The target was a DUF6894 domain-containing protein from Alphaproteobacteria, or possibly one domain of it. Its site combined a helix, neighboring strands and an acidic loop, and the binder was an antibody Fv. Computation, rather than measurement, supplied every structure and every verdict on whether binding rose, fell or held.

Target sequence: MNRFYFHIVDGQFVRDEEGQEFPGLEEAKAEAIAAARSIMREAIWAGRLPLNEGIQITDGNGTVLMTVPFRDAITIEE

Starting Fv: VH: QVQLVQSGAEVKKPGASVKVSCKASGYDFKFAAIHWVRQAPGQGLEWMGYIKIIYGRQKYNEKFKGKATMTSDTSASTAYMELSSLRSDDTAVYYCARKGSGGDYFAYWGQGTTVTVSS VL: DIVMTQSPSTLSASVGDRVTITCKASQSIDDDLAWYQQKPGKAPKLLISDASTLQSGVPSRFSGSGSGTEFTLTISSLQPDDFATYFCQQYDSTPYTFGQGTKLEIK

Here is the predicted structure of the unmutated complex.
């Protein structure tokens, strides 16, 4: 188990000081996708879709492991 | 300096609902989840779930899905837990809590809110 | 769900005694275990995290040990302030679960 931190970036910056433990980065990525979808659900209710934002996953030292753009968490069908 | 201050005791009839508040101070409210823990009279502690304020996401203990609804108001630094369709066995003290560093153990607790459900 | 079983349920002891409370997990939780003290009408107070890490402000007469499935809380010399109910809690996986409690009473 490793502790990962999920920051909101690229429109607003909200630092995750708590973090969460996962077996690995693949599980952390799944959480980041779910977090992005949760944020977008609330934004849609307010009439916004903040596709330029993302979830930045870091370790406890602040090393960036991955960034999940909000647009990558959903499929836009036109 | 972290403080969690809960709303006062409630007496309700079966079938009603109740909303307990937990006002946080001494830290940036959005950076830590608020957990809810219940304690029935003379009983142990049960983890009910949390709301991660930063994402607006909840995780519920399956036992309390459909019974509890956890929300927050970041502008008021306040978390809420609503209990619906109250029954006599919902009578308990309800705590809000925040974890310490390093793991999901609870370093900070509210004072508790007693909810009594009686006819 | 991981079941946490404490023993004994009630313990009678005198000031100055050494007491040990045991907590057993239904599966390995590594060292993801906390101990709490609770006095009547009060919220639980965190004593120990990570099975053995004493929290700031907690007297050094409290200690914790164990890993995997068996854990102990030890009070080396009881003081009047130590008569309370003690709970263990696992945080290895959700739902987080607590032991049923051990009430430590004055003899």
């Amino acid at each position: 188990m490793n502790r990962f931190y999920f920051h909101i970036v690229d429109g607003q910056f909200v630092r995750d000081e708590e973090g969460q433990e996962f077996p690995g980065l693949e599980e952390a990525k799944a959480e980041a996708i779910a977090a992005a979808r949760s944020i977008m659900r609330e934004a849609i209710w307010a009439g916004r879709l903040p596709l330029n934002e993302g979830i930045q996953i870091t370790d406890g030292n602040g090393t960036v492991l991955m960034t999940v753009p909000f647009r990558d968490a959903i499929t836009i069908e036109e | 300096q972290v403080q969690l201050v809960q709303s006062g005791a409630e007496v309700k009839k079966p079938g009603a609902s109740v909303k307990v508040s937990c006002k946080a101070s001494g830290y940036d409210f959005k950076f830590a989840a608020i957990h809810w823990v219940r304690q029935a009279p003379g009983q142990g502690l049960e983890w009910m779930g949390y709301i991660k304020i930063i994402y607006g996401r909840q995780k519920y203990n399956e036992k309390f899905k459909g019974k509890a609804t956890m929300t927050s108001d970041t502008s008021a630094s306040t978390a809420y837990m609503e209990l619906s369709s109250l029954r006599s066995d919902d009578t308990a003290v309800y705590y809000c809590a925040r974890k310490g560093s390093g793991g999901d153990y609870f370093a900070y607790w509210g004072q508790g809110t007693t909810v009594t459900v009686s006819s | 769900d991981i079941v946490m079983t404490q023993s004994p349920s009630t313990l009678s002891a005198s000031v100055g005694d050494r007491v040990t409370i045991t907590c057993k997990a239904s599966q390995s939780i590594d060292d993801d275990l906390a101990w709490y003290q609770q006095k009547p009408g009060k919220a639980p107070k965190l004593l120990i995290s990570d099975a053995s890490t004493l929290q700031s402000g907690v007297p050094s007469r409290f200690s914790g040990s164990g890993s995997g499935t068996e854990f102990t809380l030890t009070i080396s010399s009881l003081q009047p302030d130590d008569f309370a109910t003690y709970f263990c809690q696992q945080y290895d996986s959700t739902p987080y679960t607590f032991g049923q409690g051990t009430k430590l009473e004055i003899k």

Numbering runs sequentially along each chain, and binder residues are marked heavy or light.

The first variant, heavy F31K, replaced a CDR-H1 ring that lay against target V14 and E17. With this change, the binder was predicted to hold the target more firmly. The lysine only grazed target E18, while heavy Y55 gained contact with target I8 and heavy D104 no longer sat near the like charge of target E18. A flexible polar side chain may have suited the acidic loop better than a ring. The change was carried forward.

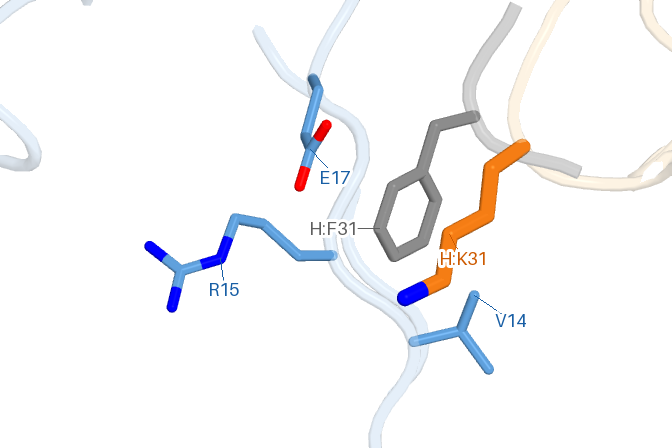
Heavy F31K is shown near target V14, R15 and E17, with the old side chain gray, the new one orange and target residues blue. In every panel, a dashed line is a polar contact in that particular model; the text counts only contacts that most of the models share.

Heavy Y55I altered a CDR-H2 tyrosine that touched target F6, I8, A35 and I39 and hydrogen-bonded to the F6 backbone and, through its own backbone, to target S38. When it was introduced, the modelled complex was weaker. Isoleucine kept only the A35 contact, probably lacking the reach and hydroxyl to span strand and helix. Tyrosine stayed.

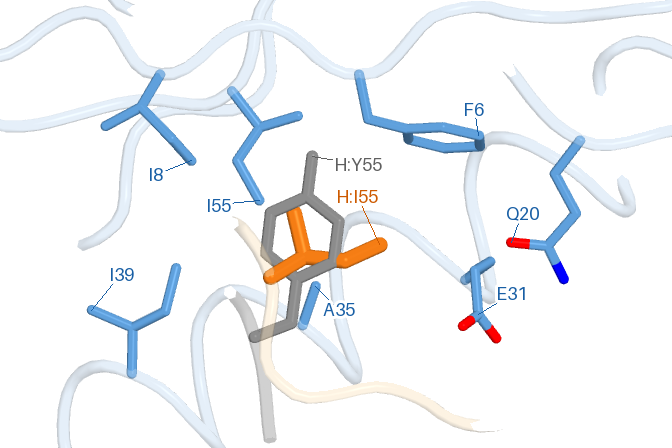
Heavy Y55I is shown among target F6, I8, A35 and I39.

Heavy A32K lengthened a CDR-H1 alanine that scarcely reached target E18. Binding was examined, and the computed result was a gain over the running best. The lysine rested against E18, plausibly adding both contact and positive charge beside the acidic loop. It was kept.

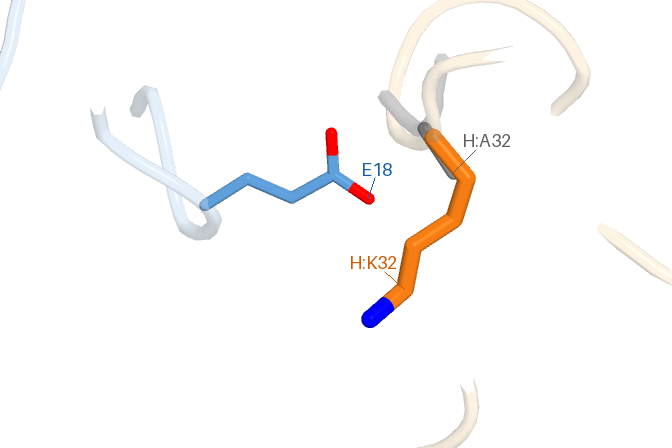
Heavy A32K is shown beside target E18.

Heavy K31Y replaced the lysine that now brushed target E17 and E18. With tyrosine there, the binder was expected to hold the target less firmly. The ring settled on target V14, as phenylalanine had, suggesting that an aromatic contact here cost more than it returned. Lysine remained.

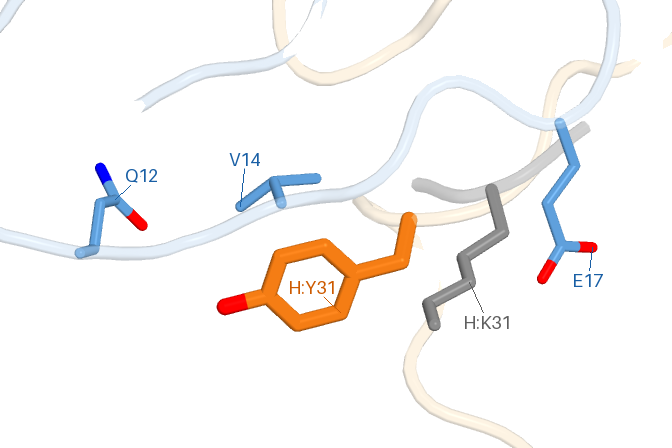
Heavy K31Y is shown with target Q12, V14 and E17.

Heavy K52L removed a CDR-H2 lysine that formed salt bridges with target D16 and E18 and a hydrogen bond to the target G19 backbone. Once leucine was introduced, the predicted complex was far weaker. Leucine lay against target E18 and Q20, and heavy H35 gained a hydrogen bond to E18, but these apparently could not replace a charged group serving two carboxylates. The change was dropped.

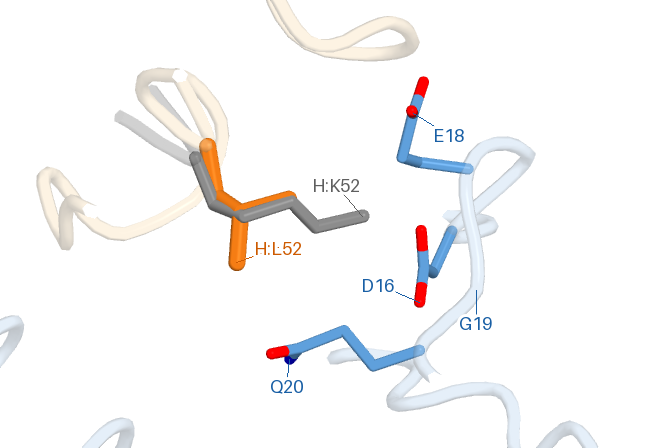
Heavy K52L is shown with target D16, E18, G19 and Q20.

Heavy A33V enlarged a CDR-H1 alanine whose backbone hydrogen-bonded to target E18. The computed result for binding was a large loss relative to the running best. Valine touched E18 without that bond, heavy K52 lost its links to target E18 and G19, and heavy D104 again sat near E18. The branched side chain probably crowded this polar network, and alanine was retained.

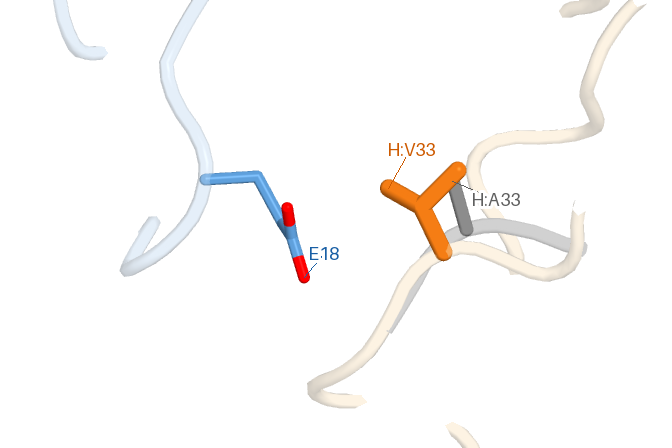
Heavy A33V is shown beside target E18.

Light D92S changed a CDR-L3 aspartate in marginal contact with target E21. With serine, the modelled binder held the target about as firmly. The new contact was equally faint, so the charge seemed to matter little. The change was not adopted.

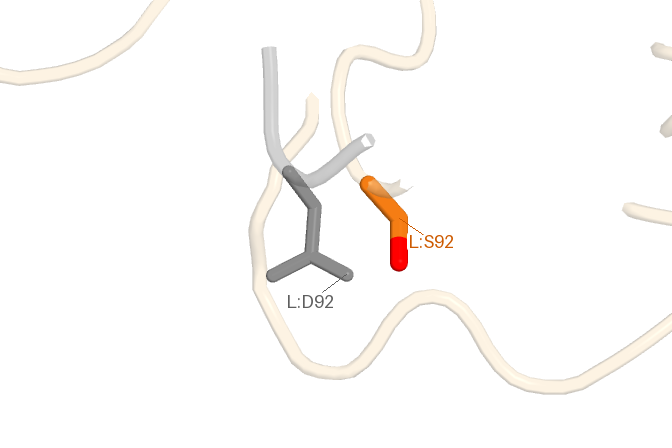
Light D92S is shown with no target residue near enough to draw.

Heavy A33Y returned to the alanine whose backbone bonded to target E18. When tyrosine was introduced, the predicted complex was weaker. It preserved that bond, touched target D16 and E18, and hydrogen-bonded to D16. However, heavy K52 traded both loop salt bridges for contacts with target Q20 and E31. Like valine, the larger residue seemed to disturb the lysine, and it was rejected.

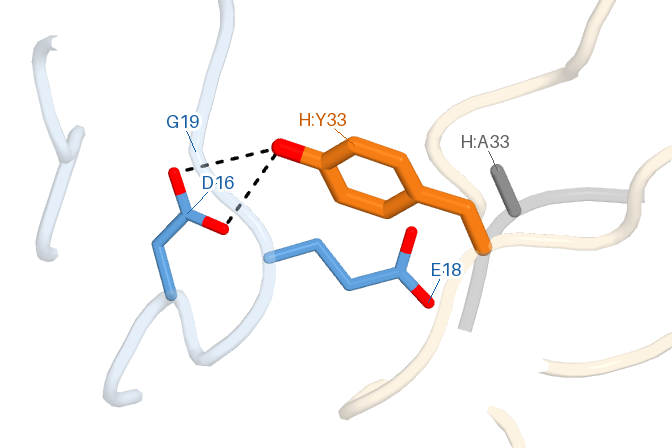
Heavy A33Y is shown with target D16, E18 and G19.

Heavy D104R reversed the charge of a CDR-H3 aspartate that formed a salt bridge with target R3. Computed binding showed a large gain over the running best. The arginine sat near the like charge of R3, which could not explain the gain. Elsewhere, heavy K32 formed a salt bridge with target E17, and heavy H35 and Y50 engaged target E18, while heavy K32, A33 and K52 lost earlier interactions with E18. A better overall charge match to the acidic loop may have outweighed the local repulsion. The change was carried forward.

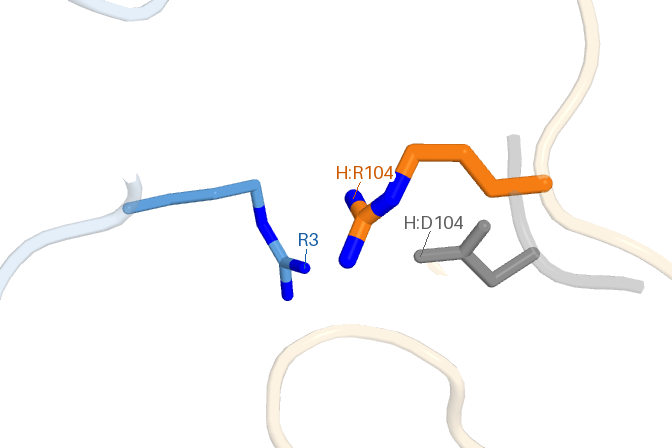
Heavy D104R is shown near target R3, with the old binder laid onto the new pose.

Light S93Y replaced a CDR-L3 serine that skimmed target R3 and E21. With tyrosine, the binder was predicted to hold the target about as firmly. The ring leaned on E21, but this added contact apparently offered no net benefit. Serine stayed.

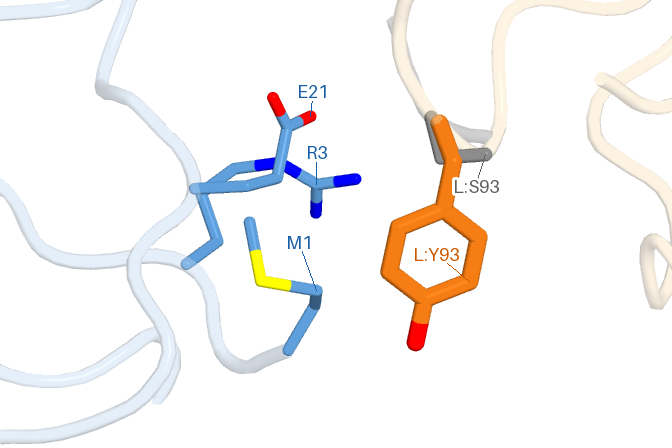
Light S93Y is shown with target M1, R3 and E21.

Heavy K31T shortened a lysine that by now only grazed target V14. When it was introduced, the modelled complex was essentially no different in strength. Threonine made no consistent contact, suggesting that the earlier gain here owed more to removing the ring than to adding charge. The running best stood.

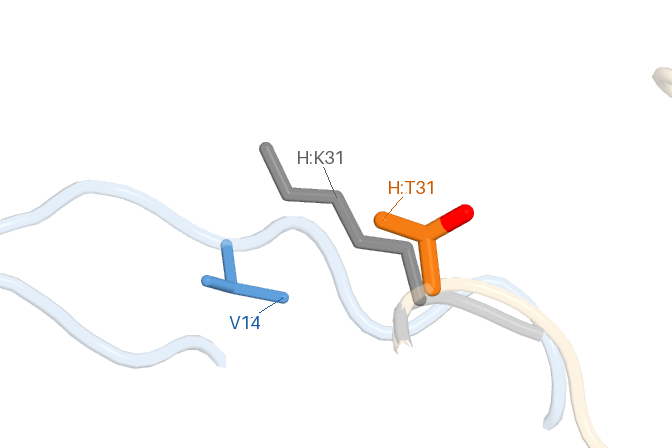
Heavy K31T is shown beside target V14.

Heavy G56S added a side chain to a CDR-H2 glycine just within reach of target S38. The predicted result was parity with the running best. The serine backbone hydrogen-bonded to S38, and heavy R57 also touched S38, yet neither contact brought an evident advantage. Glycine was retained.

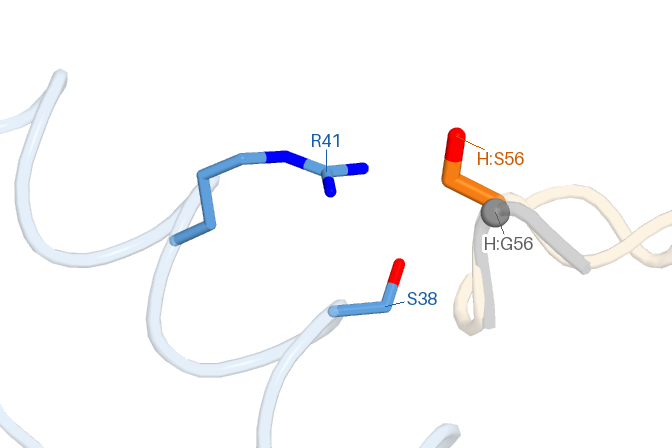
Heavy G56S is shown with target S38 and R41.

Heavy R104E put an acid in place of the arginine near target R3. With glutamate, the binder was predicted to hold the target far less firmly. A salt bridge to R3 returned, so both acids tried here made that pair and both fared far worse than arginine. The wider acidic surface probably mattered more than the nearest partner. Arginine stayed.

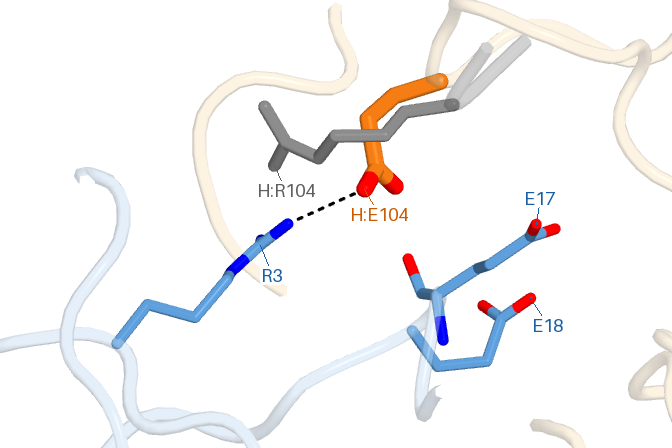
Heavy R104E is shown with target R3, E17 and E18.

Heavy G102D changed a CDR-H3 glycine that lightly touched target E17. When aspartate was introduced, the computed complex was weaker. It found no stable partner, leaving charge repulsion or lost backbone freedom as possible causes. The change was discarded.

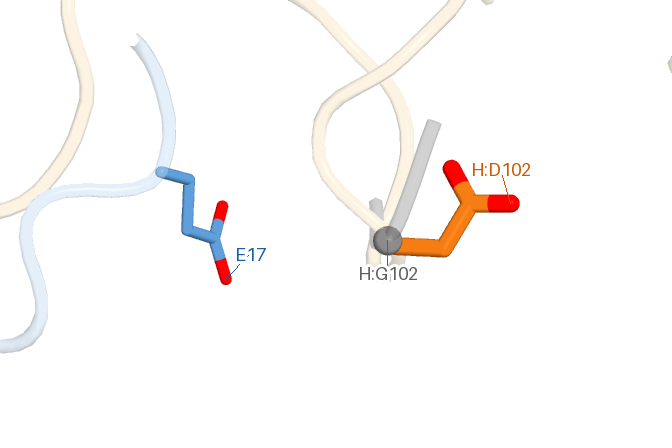
Heavy G102D is shown beside target E17.

Heavy K31Q again replaced the lysine at the edge of target V14. Predicted binding was on a par with the running best. Glutamine made the same slight contact, consistent with a position tolerant of polar, nonaromatic residues. Lysine was kept.

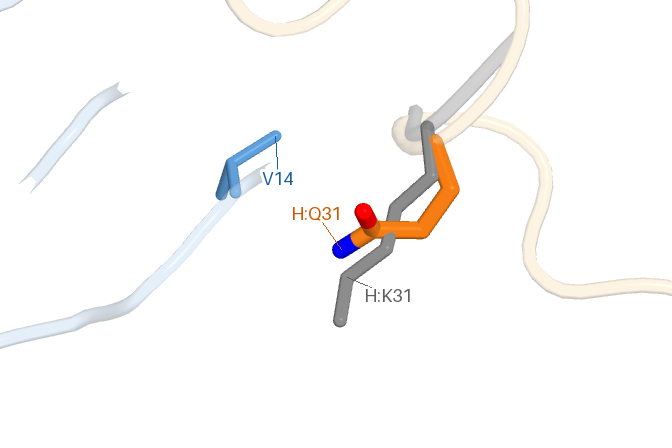
Heavy K31Q is shown beside target V14.

Heavy Y50T removed a CDR-H2 ring that lay against target E18 and hydrogen-bonded to the target G19 backbone. With threonine, the modelled binder held the target less firmly. The short side chain made no lasting contact, and heavy K52 took over the G19 bond but lost its salt bridge with target D16. Tyrosine, which probably both gripped the loop and helped position the lysine, remained.

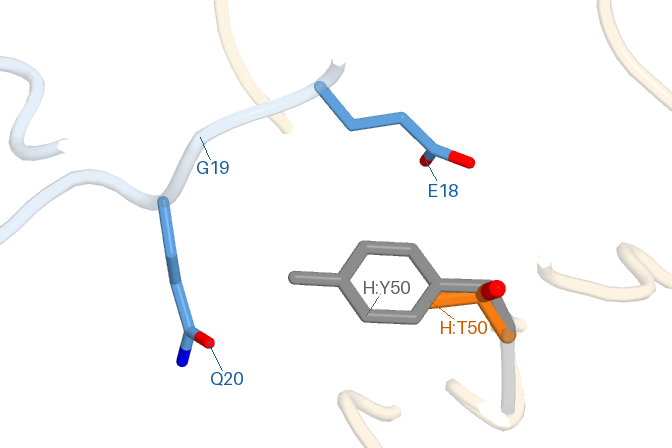
Heavy Y50T is shown with target E18, G19 and Q20.

Light T94Y enlarged a CDR-L3 threonine that nestled against target E21 and hydrogen-bonded to it through both backbone and side chain. When it was introduced, the predicted complex was far weaker. Tyrosine lay on target R3 instead, while heavy R57 lost contact with target A34 and A35, and heavy K59 with target Q20. The ring probably could not fit the threonine's place and unsettled the wider interface. It was rejected.

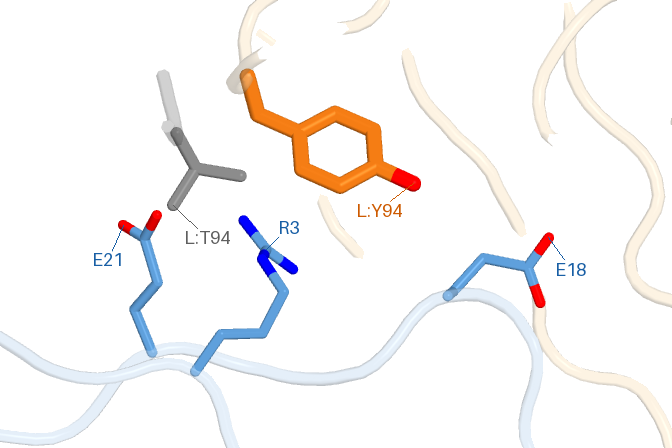
Light T94Y is shown with target R3, E18 and E21.

The best design overall was heavy F31K/A32K/D104R. It was predicted to bind far better than the start, and its interface was modelled with confidence.

Final Fv: VH: QVQLVQSGAEVKKPGASVKVSCKASGYDFKKKAIHWVRQAPGQGLEWMGYIKIIYGRQKYNEKFKGKATMTSDTSASTAYMELSSLRSDDTAVYYCARKGSGGRYFAYWGQGTTVTVSS VL: DIVMTQSPSTLSASVGDRVTITCKASQSIDDDLAWYQQKPGKAPKLLISDASTLQSGVPSRFSGSGSGTEFTLTISSLQPDDFATYFCQQYDSTPYTFGQGTKLEIK

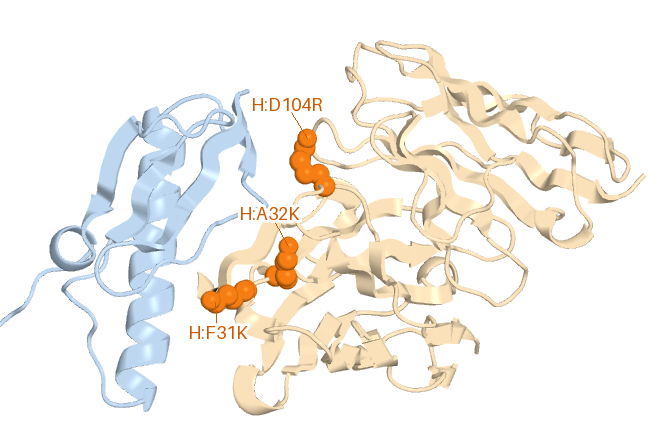
The final complex is shown with the target pale blue, the binder pale orange and the side chains that differ from the start as orange spheres.

The predictions favored a binder that met the target's D16, E17 and E18 with positive charge and hydrogen-bond donors. In the final model, heavy K52, K32 and K99 paired with those acids respectively, supported by heavy H35, heavy Y50 and light Y96, although heavy K99, heavy H35 and light Y96 were never varied. Arginine was preferred at heavy 104 despite nearby target R3. Beyond the loop, the models favored tyrosine at heavy 55 to reach target F6 and I8, and a compact threonine at light 94 to bond with target E21.

The predictions disfavored acids at heavy 102 and 104, aromatic rings at heavy 31 and light 94, bulk at heavy 33, and loss of the heavy 52 lysine or of the tyrosines at heavy 50 and 55. Extra contacts at light 93 and heavy 56 brought no predicted gain.